Biochemist: The target is a HicB-like antitoxin domain-containing protein from Lactobacillales.

Target sequence: MVIYYAVFNFAEDGINVVFPDLDNAATFGENMHEALYMAKDLLAGWLINAEDEKEAFPVPSDHLSIPVAPEDLLIPIEIDLAFYRKKFNSKPIKKTLTIPSYLNDLGNEAKINFSATLTEALKEKLEV

Starting minibinder: VDWERLEEEFERVAEAIFEEGKREILAELERVPGRISPEQRRKMLRSYRRSFKILLFFFVLLLRQGGPISIPEFIRQARRLLRYYLRAIRRFR

Computed backbone of the complex, before any changes:
């Protein structure tokens, strides 16, 4: 588990997310839920890239060291780096499932990507 | 689907967007001469480059995991990233 503070800056078009300790690396979301999701992804991607290149991790600043504007939020972002390594190295597998035939028929007619639909549903249910 | 051709097109689009964004950042930096130190300029450009690299990494990851890549969504997110940097520079005006 690692933790780094992000600055959440509220703009008209959404929320900008900045990590001062990551050379002001930035991302964003349309709302708080997406901004938090993107913040975790950015932090994980940054640290995994540093680890793969044999670079030291930046030393995390405490909240007292990070200047924030009155309208900004300082939010601690905590991630499990081992989990994110598994997530980023994950490859598609085949899984045999049974679904009601009427959903199969309707899904085929609508040209639904069953694998993508299942993946999205699992991510939502597992909150990942 | 031809994943190799799709990935090549995606990377070509990303390179063009990055280079245009870099030019816009440099142009904006020239509008605030003396307000941003040479070191702060270098750090800002490095930050933009790495943030863009990580955004691209995640969209390529979606491709490799069997998800459809949305080039319009990548462009939208890359443009929002650029707007953040341009607004940050404009605060020095």
């Amino acid at each position: 588990m690692v933790i780094y503070y992000a600055v959440f800056n509220f703009a008209e078009d959404g929320i900008n997310v900045v990590f001062p300790d990551l050379d002001n690396a930035a991302t964003f979301g349309e709302n708080m839920h997406e901004a938090l999701y993107m913040a975790k992804d950015l932090l994980a991607g940054w640290l995994i890239n540093a680890e793969d290149e044999k670079e030291a991790f930046p030393v995390p600043s405490d909240h007292l060291s990070i200047p924030v504007a009155p309208e900004d939020l300082l939010i601690p972002i905590e991630i499990d780096l081992a989990f994110y390594r598994k997530k980023f190295n994950s490859k598609p597998i085949k899984k045999t499932l049974t679904i009601p035939s009427y959903l199969n028929d309707l899904g085929n007619e609508a040209k639904i990507n069953f694998s993508a639909t299942l993946t999205e549903a699992l991510k939502e249910k597992l909150e990942v | 689907v031809d994943w190799e051709r799709l990935e090549e097109e995606f990377e070509r689009v990303a390179e063009a967007i990055f280079e245009e964004g870099k030019r816009e950042i440099l142009a904006e930096l020239e509008r605030v001469p003396g307000r941003i130190s040479p070191e702060q300029r270098r750090k800002m450009l490095r930050s933009y480059r790495r943030s863009f690299k990580i955004l691209l990494f995640f969209f390529v990851l979606l491709l490799r995991q069997g998800g459809p890549i949305s080039i319009p969504e990548f462009i939208r997110q890359a443009r929002r990233l650029l707007r953040y940097y341009l607004r940050a520079i404009r605060r020095f005006r």

Structural biologist: All structures and outcomes here are computed, with no laboratory measurement behind them.

Biochemist: The binder's R50, in helix 2, rests against target W46. Does R50M make the binder stick better?

Structural biologist: Yes, predicted binding improves greatly, making this the incumbent. M50 lies against target W46 and N49. An uncharged side chain probably suits this aromatic surface better than arginine, though contacts elsewhere also rearrange.

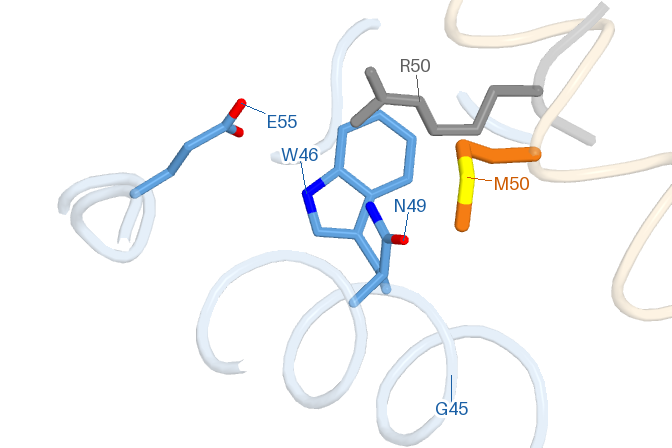
R50M near target W46 and N49, with the old side chain gray, the new one orange and target residues blue. Dashes in these pictures mark polar contacts in a single prediction; only those that persist from model to model count as bonds in the text.

Biochemist: Binder Y84, in helix 3, touches target V18 and A26 and hydrogen-bonds to the N24 backbone. How would Y84I change the interaction?

Structural biologist: It is predicted to strengthen it, so Y84I joins the incumbent. I84 gives up the hydrogen bond and settles against target N16, A26 and F28. A compact hydrophobe may fit these strands better, and binder R83 regains a salt bridge to target D13.

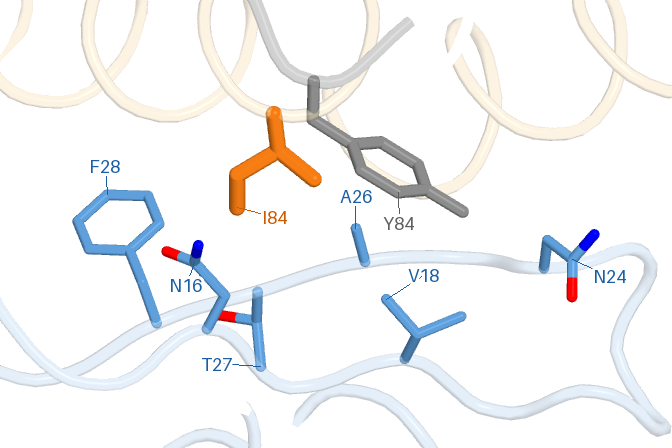
Y84I beside target N16, V18, A26 and F28.

Biochemist: Binder L81 and Y85 both contact target A26. Is L81E+Y85F affinity-enhancing, affinity-reducing or neutral?

Structural biologist: Strongly affinity-reducing in the prediction, which finds no reliable bound arrangement. Burying glutamate's charge against an alanine could be costly, but this pair cannot separate the mutations.

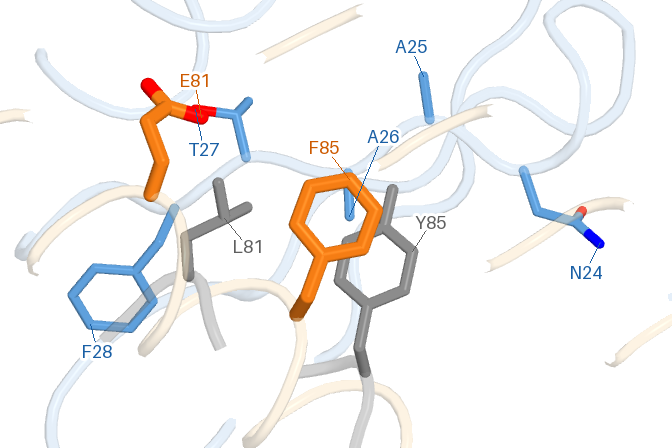
L81E+Y85F around target A25, A26 and F28.

Biochemist: Binder S47 touches target D23 and hydrogen-bonds to the backbone of D23, N24 and A25. True or false: with S47D+L81I, which also replaces the leucine against target A26, the design binds less well than the incumbent.

Structural biologist: True, predicted binding is far weaker. The binder shifts, D47 loses those hydrogen bonds and sits near the like-charged D23, and I81 only grazes target A26 and T27. Repulsion and poorer packing could both contribute.

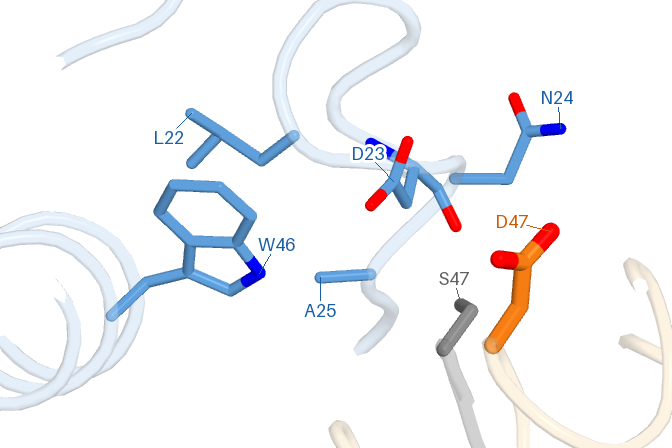
S47D near target D23, N24 and A25.

Biochemist: Binder L61 skims target K87 and F88, while loop residue G67 has no stable contact. Does L61R+G67Q improve binding?

Structural biologist: Yes, predicted binding improves, and both mutations enter the incumbent. R61 forms a salt bridge with target D41 and leans on F88, while Q67 touches and hydrogen-bonds to target E120. Reaching these acidic groups plausibly helps, though neither mutation can be credited alone.

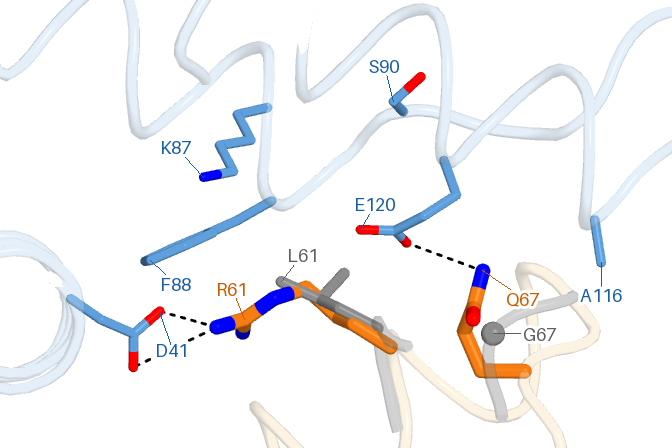
L61R+G67Q with target D41, F88 and E120.

Biochemist: Binder S51 hydrogen-bonds to the target's A26 backbone, and binder Q65 touches target T119 and hydrogen-bonds to K123. What would S51N+Q65Y do?

Structural biologist: It would weaken predicted binding sharply. N51 keeps the backbone bond, but the binder moves and Y65 ends up against target K91 and P92. Binder S47 loses its bonds to target N24 and A25, and binder I54 leaves target L42. Either larger side chain might force the move.

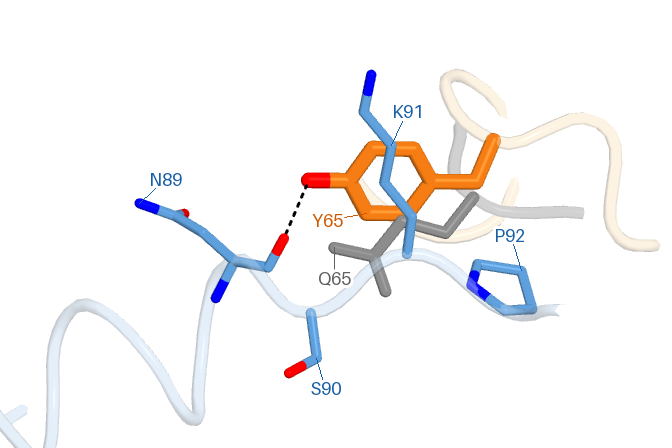
Q65Y near target K91 and P92, with the old binder laid onto the new pose.

Biochemist: The binder's loop residue G66 brushes target N113 and A116. How would you classify G66D?

Structural biologist: Neutral for predicted affinity, so glycine stays. D66 hydrogen-bonds to N113, but such a bond may only replace one with water.

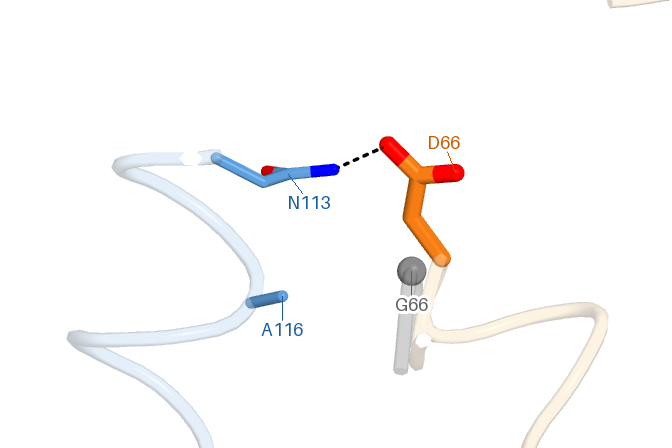
G66D beside target N113 and A116.

Biochemist: Binder F58 lies against target Y37 and M38. True or false: F58H leaves the binder worse off than the incumbent.

Structural biologist: False, it is predicted to bind about as well. H58 keeps M38 and loses Y37, suggesting that a smaller, more polar ring is enough.

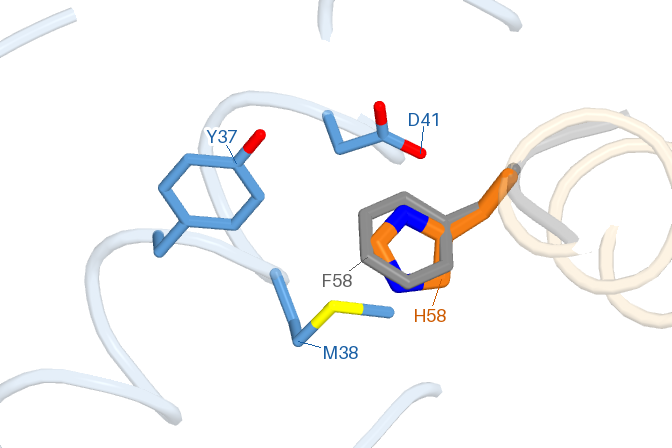
F58H near target Y37, M38 and D41.

Biochemist: Binder R83 forms a salt bridge with target D13. Does R83E make it stick better?

Structural biologist: No, predicted binding stays roughly where it is. E83 has no lasting target contact. The bridge may be dispensable because binder R80 and R87 also pair with D13 in the incumbent.

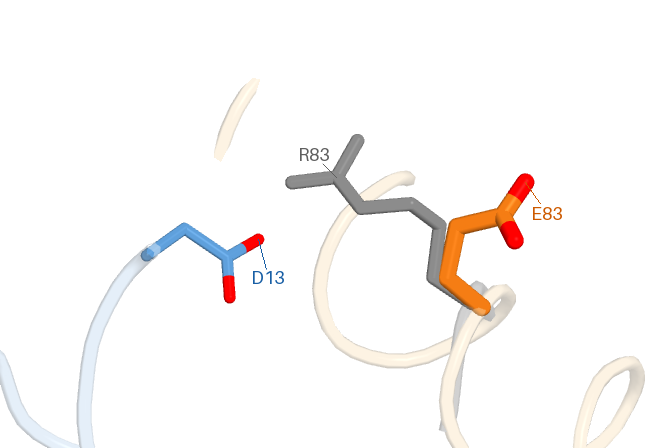
R83E near target D13.

Biochemist: Binder R46 grazes target D23, and binder Q77 rests on target F28. How would R46K+Q77A change things?

Structural biologist: Predicted binding hardly changes. K46 has no steady partner, A77 scarcely reaches F28, and binder K43 loses touch with D23. These contacts seem to contribute little.

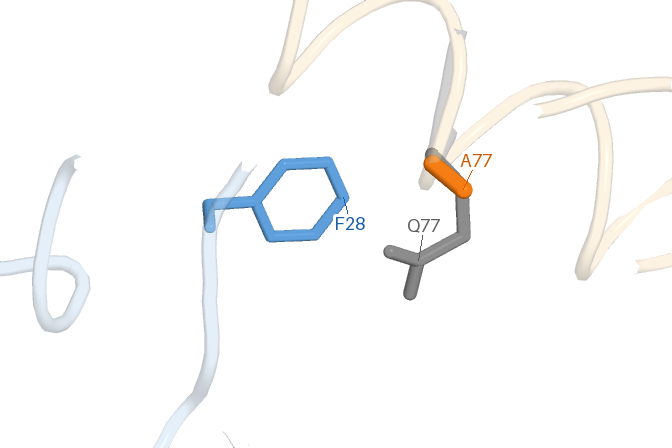
Q77A beside target F28.

Biochemist: And R46K alone, replacing that arginine at the edge of target D23: enhancing, reducing or neutral?

Structural biologist: Neutral in the prediction. The lysine again makes no persistent contact, and the arginine's light touch probably offers little to lose.

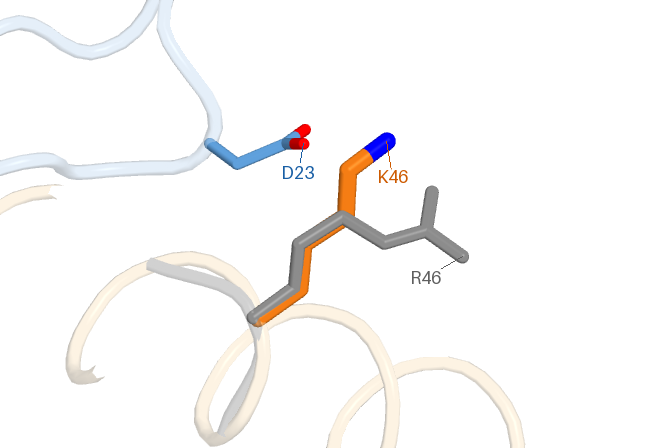
R46K near target D23.

Biochemist: F58H+F92H changes the binder's ring against target Y37 and M38, plus a helix 3 residue with no stable target contact. True or false: it binds less well.

Structural biologist: False, predicted binding is about equal. H58 again holds on to M38, and H92 stays off the target, which likely explains why it adds nothing.

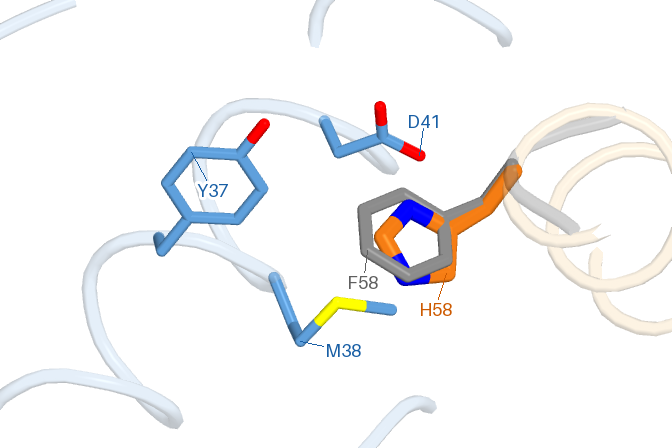
F58H, from the paired variant, near target Y37, M38 and D41.

Biochemist: Binder Y85 contacts target A26. Does Y85F by itself improve binding?

Structural biologist: No, predicted binding is much the same. F85 still meets A26, so the hydroxyl looks unnecessary. That points to L81E as the likely problem in the earlier pair, although the incumbent has since changed.

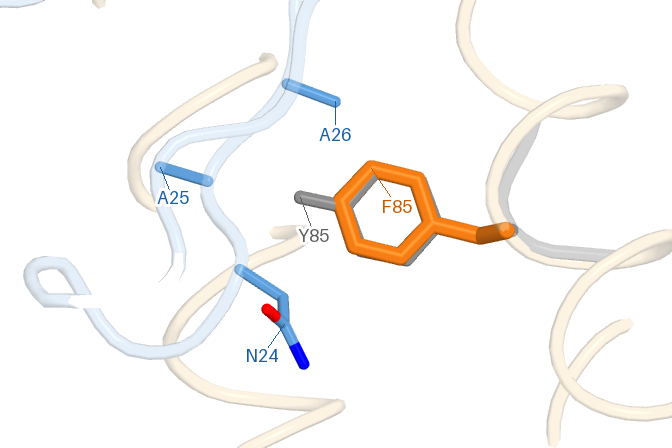
Y85F beside target N24, A25 and A26.

Biochemist: Binder M50 lies against target W46 and N49. What would M50T do to the interaction?

Structural biologist: It likely wouldn't change predicted binding. T50 keeps only W46, while binder K53 gains a hydrogen bond to N49. The earlier gain may therefore owe more to removing arginine than to methionine itself.

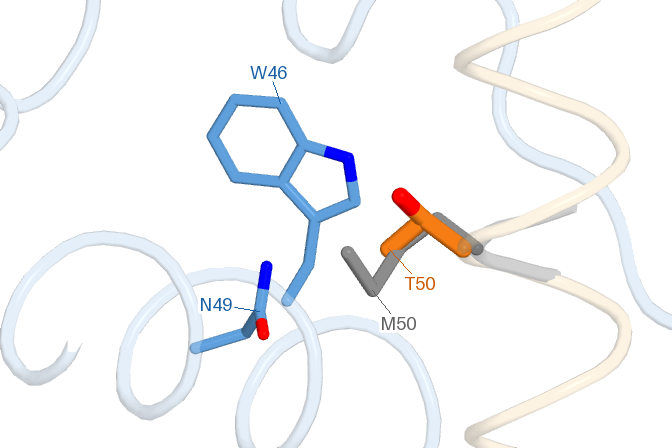
M50T near target W46 and N49.

Biochemist: Binder K43 touches target D23. Which class does K43R fall into?

Structural biologist: Neutral, as modelled. R43 keeps the contact and the positive charge, which presumably makes them interchangeable. Binder Q67 loses its hydrogen bond to target E120 without evident cost.

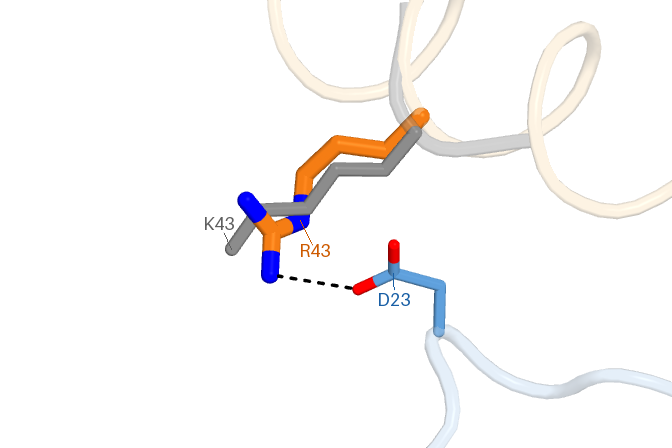
K43R beside target D23.

Biochemist: S51V replaces the binder's serine that hydrogen-bonds to the target's A26 backbone. True or false: it falls behind the incumbent.

Structural biologist: True, predicted binding is far weaker. V51 touches target A25 and L42 but has no hydroxyl for the backbone bond. As in the S51N variant, binder S47 loses its bonds to target N24 and A25, and binder I54 loses target L42. Since asparagine keeps the A26 bond, size may matter here as well as polarity.

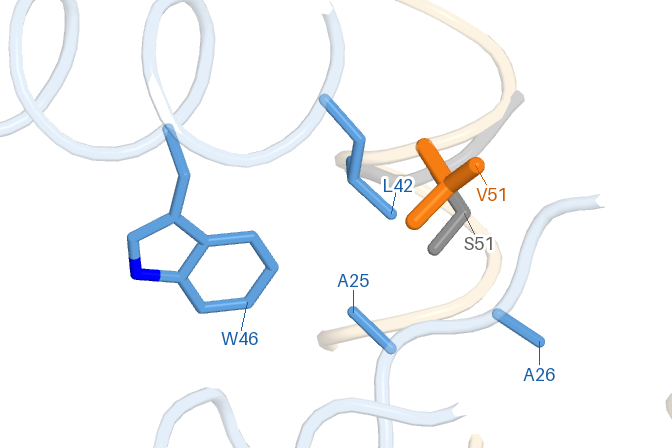
S51V among target A25, A26, L42 and W46.

Biochemist: Binder I89, in helix 3, has no consistent target contact. Does I89V make it stick better?

Structural biologist: No, predicted binding is essentially unchanged, presumably because V89 also sits away from the interface.

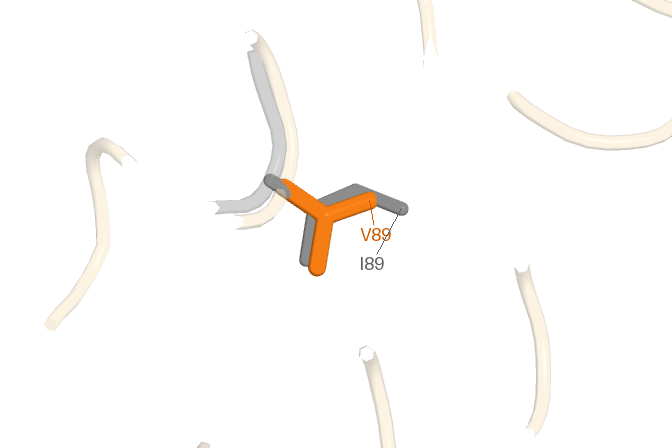
I89V, with no target residue close enough to draw.

Biochemist: Back to binder F58, against target Y37 and M38. How would F58Y affect binding?

Structural biologist: The prediction shows little change. Y58 retains M38 and trades Y37 for target D41. All three rings reach M38, which may be what counts.

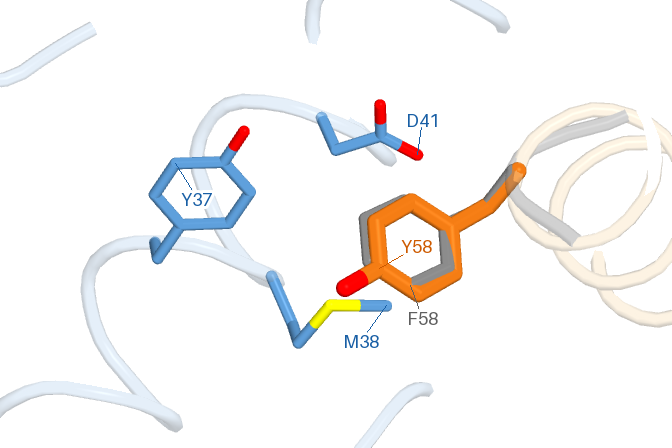
F58Y near target Y37, M38 and D41.

Biochemist: Binder M44 has no steady target contact, while binder Q65 touches target T119 and hydrogen-bonds to K123. How would you classify M44T+Q65E?

Structural biologist: Neutral for predicted affinity. T44 stays clear of the target, and E65 keeps T119 and forms a salt bridge with K123. The cost of stripping water from the charges may cancel any gain.

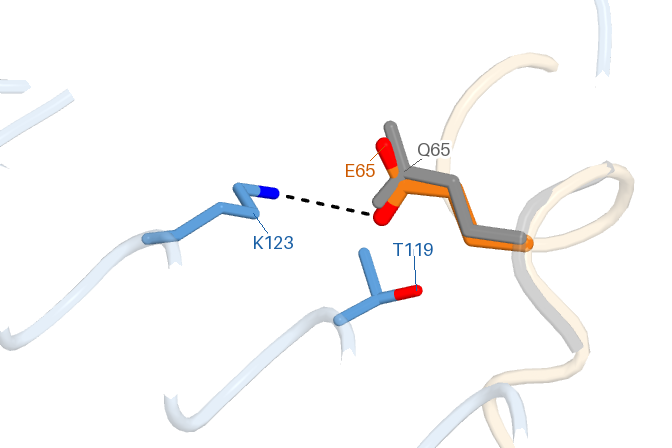
Q65E beside target T119 and K123.

Biochemist: Which design is best overall?

Structural biologist: The incumbent, R50M+Y84I+L61R+G67Q. It is predicted to bind far better than the starting design, with a confidently modelled interface.

Its sequence: VDWERLEEEFERVAEAIFEEGKREILAELERVPGRISPEQRRKMLRSYRMSFKILLFFFVRLLRQGQPISIPEFIRQARRLLRIYLRAIRRFR

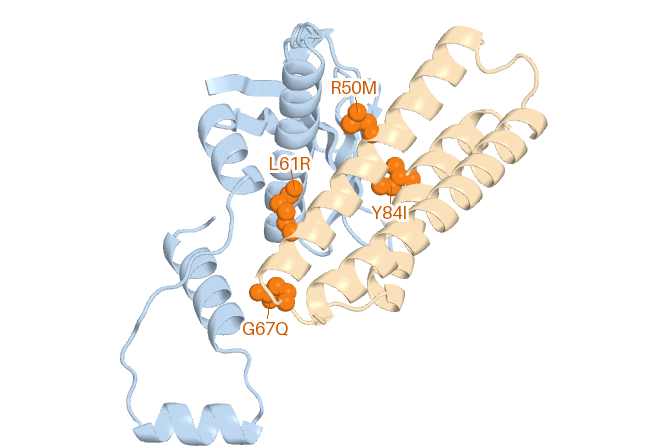
The final complex, with the target pale blue, the binder pale orange and side chains that differ from the start as orange spheres.

Biochemist: What does this target want from a binder?

Structural biologist: The predictions favor small serines at binder positions 47 and 51, hydrogen-bonding to the target backbone from D23 to A26. Nearby, they favor an uncharged residue at 50 against target W46, with binder I54 against target L42, G45 and W46. On helix 3, they favor leucine at 81 and isoleucine at 84 over the target's A26 strand, while binder R80 engages target D13, N16 and F28. Binder R61 and Q67 together add polar links to target D41 and E120.

There is latitude in the rings at binder positions 58 and 85, and in the residues at 43, 46, 66, 77 and 83. The predictions argue against valine at 51. They also caution against asparagine there, tyrosine at 65, aspartate at 47, and glutamate or isoleucine at 81, though each of those appears only alongside another mutation.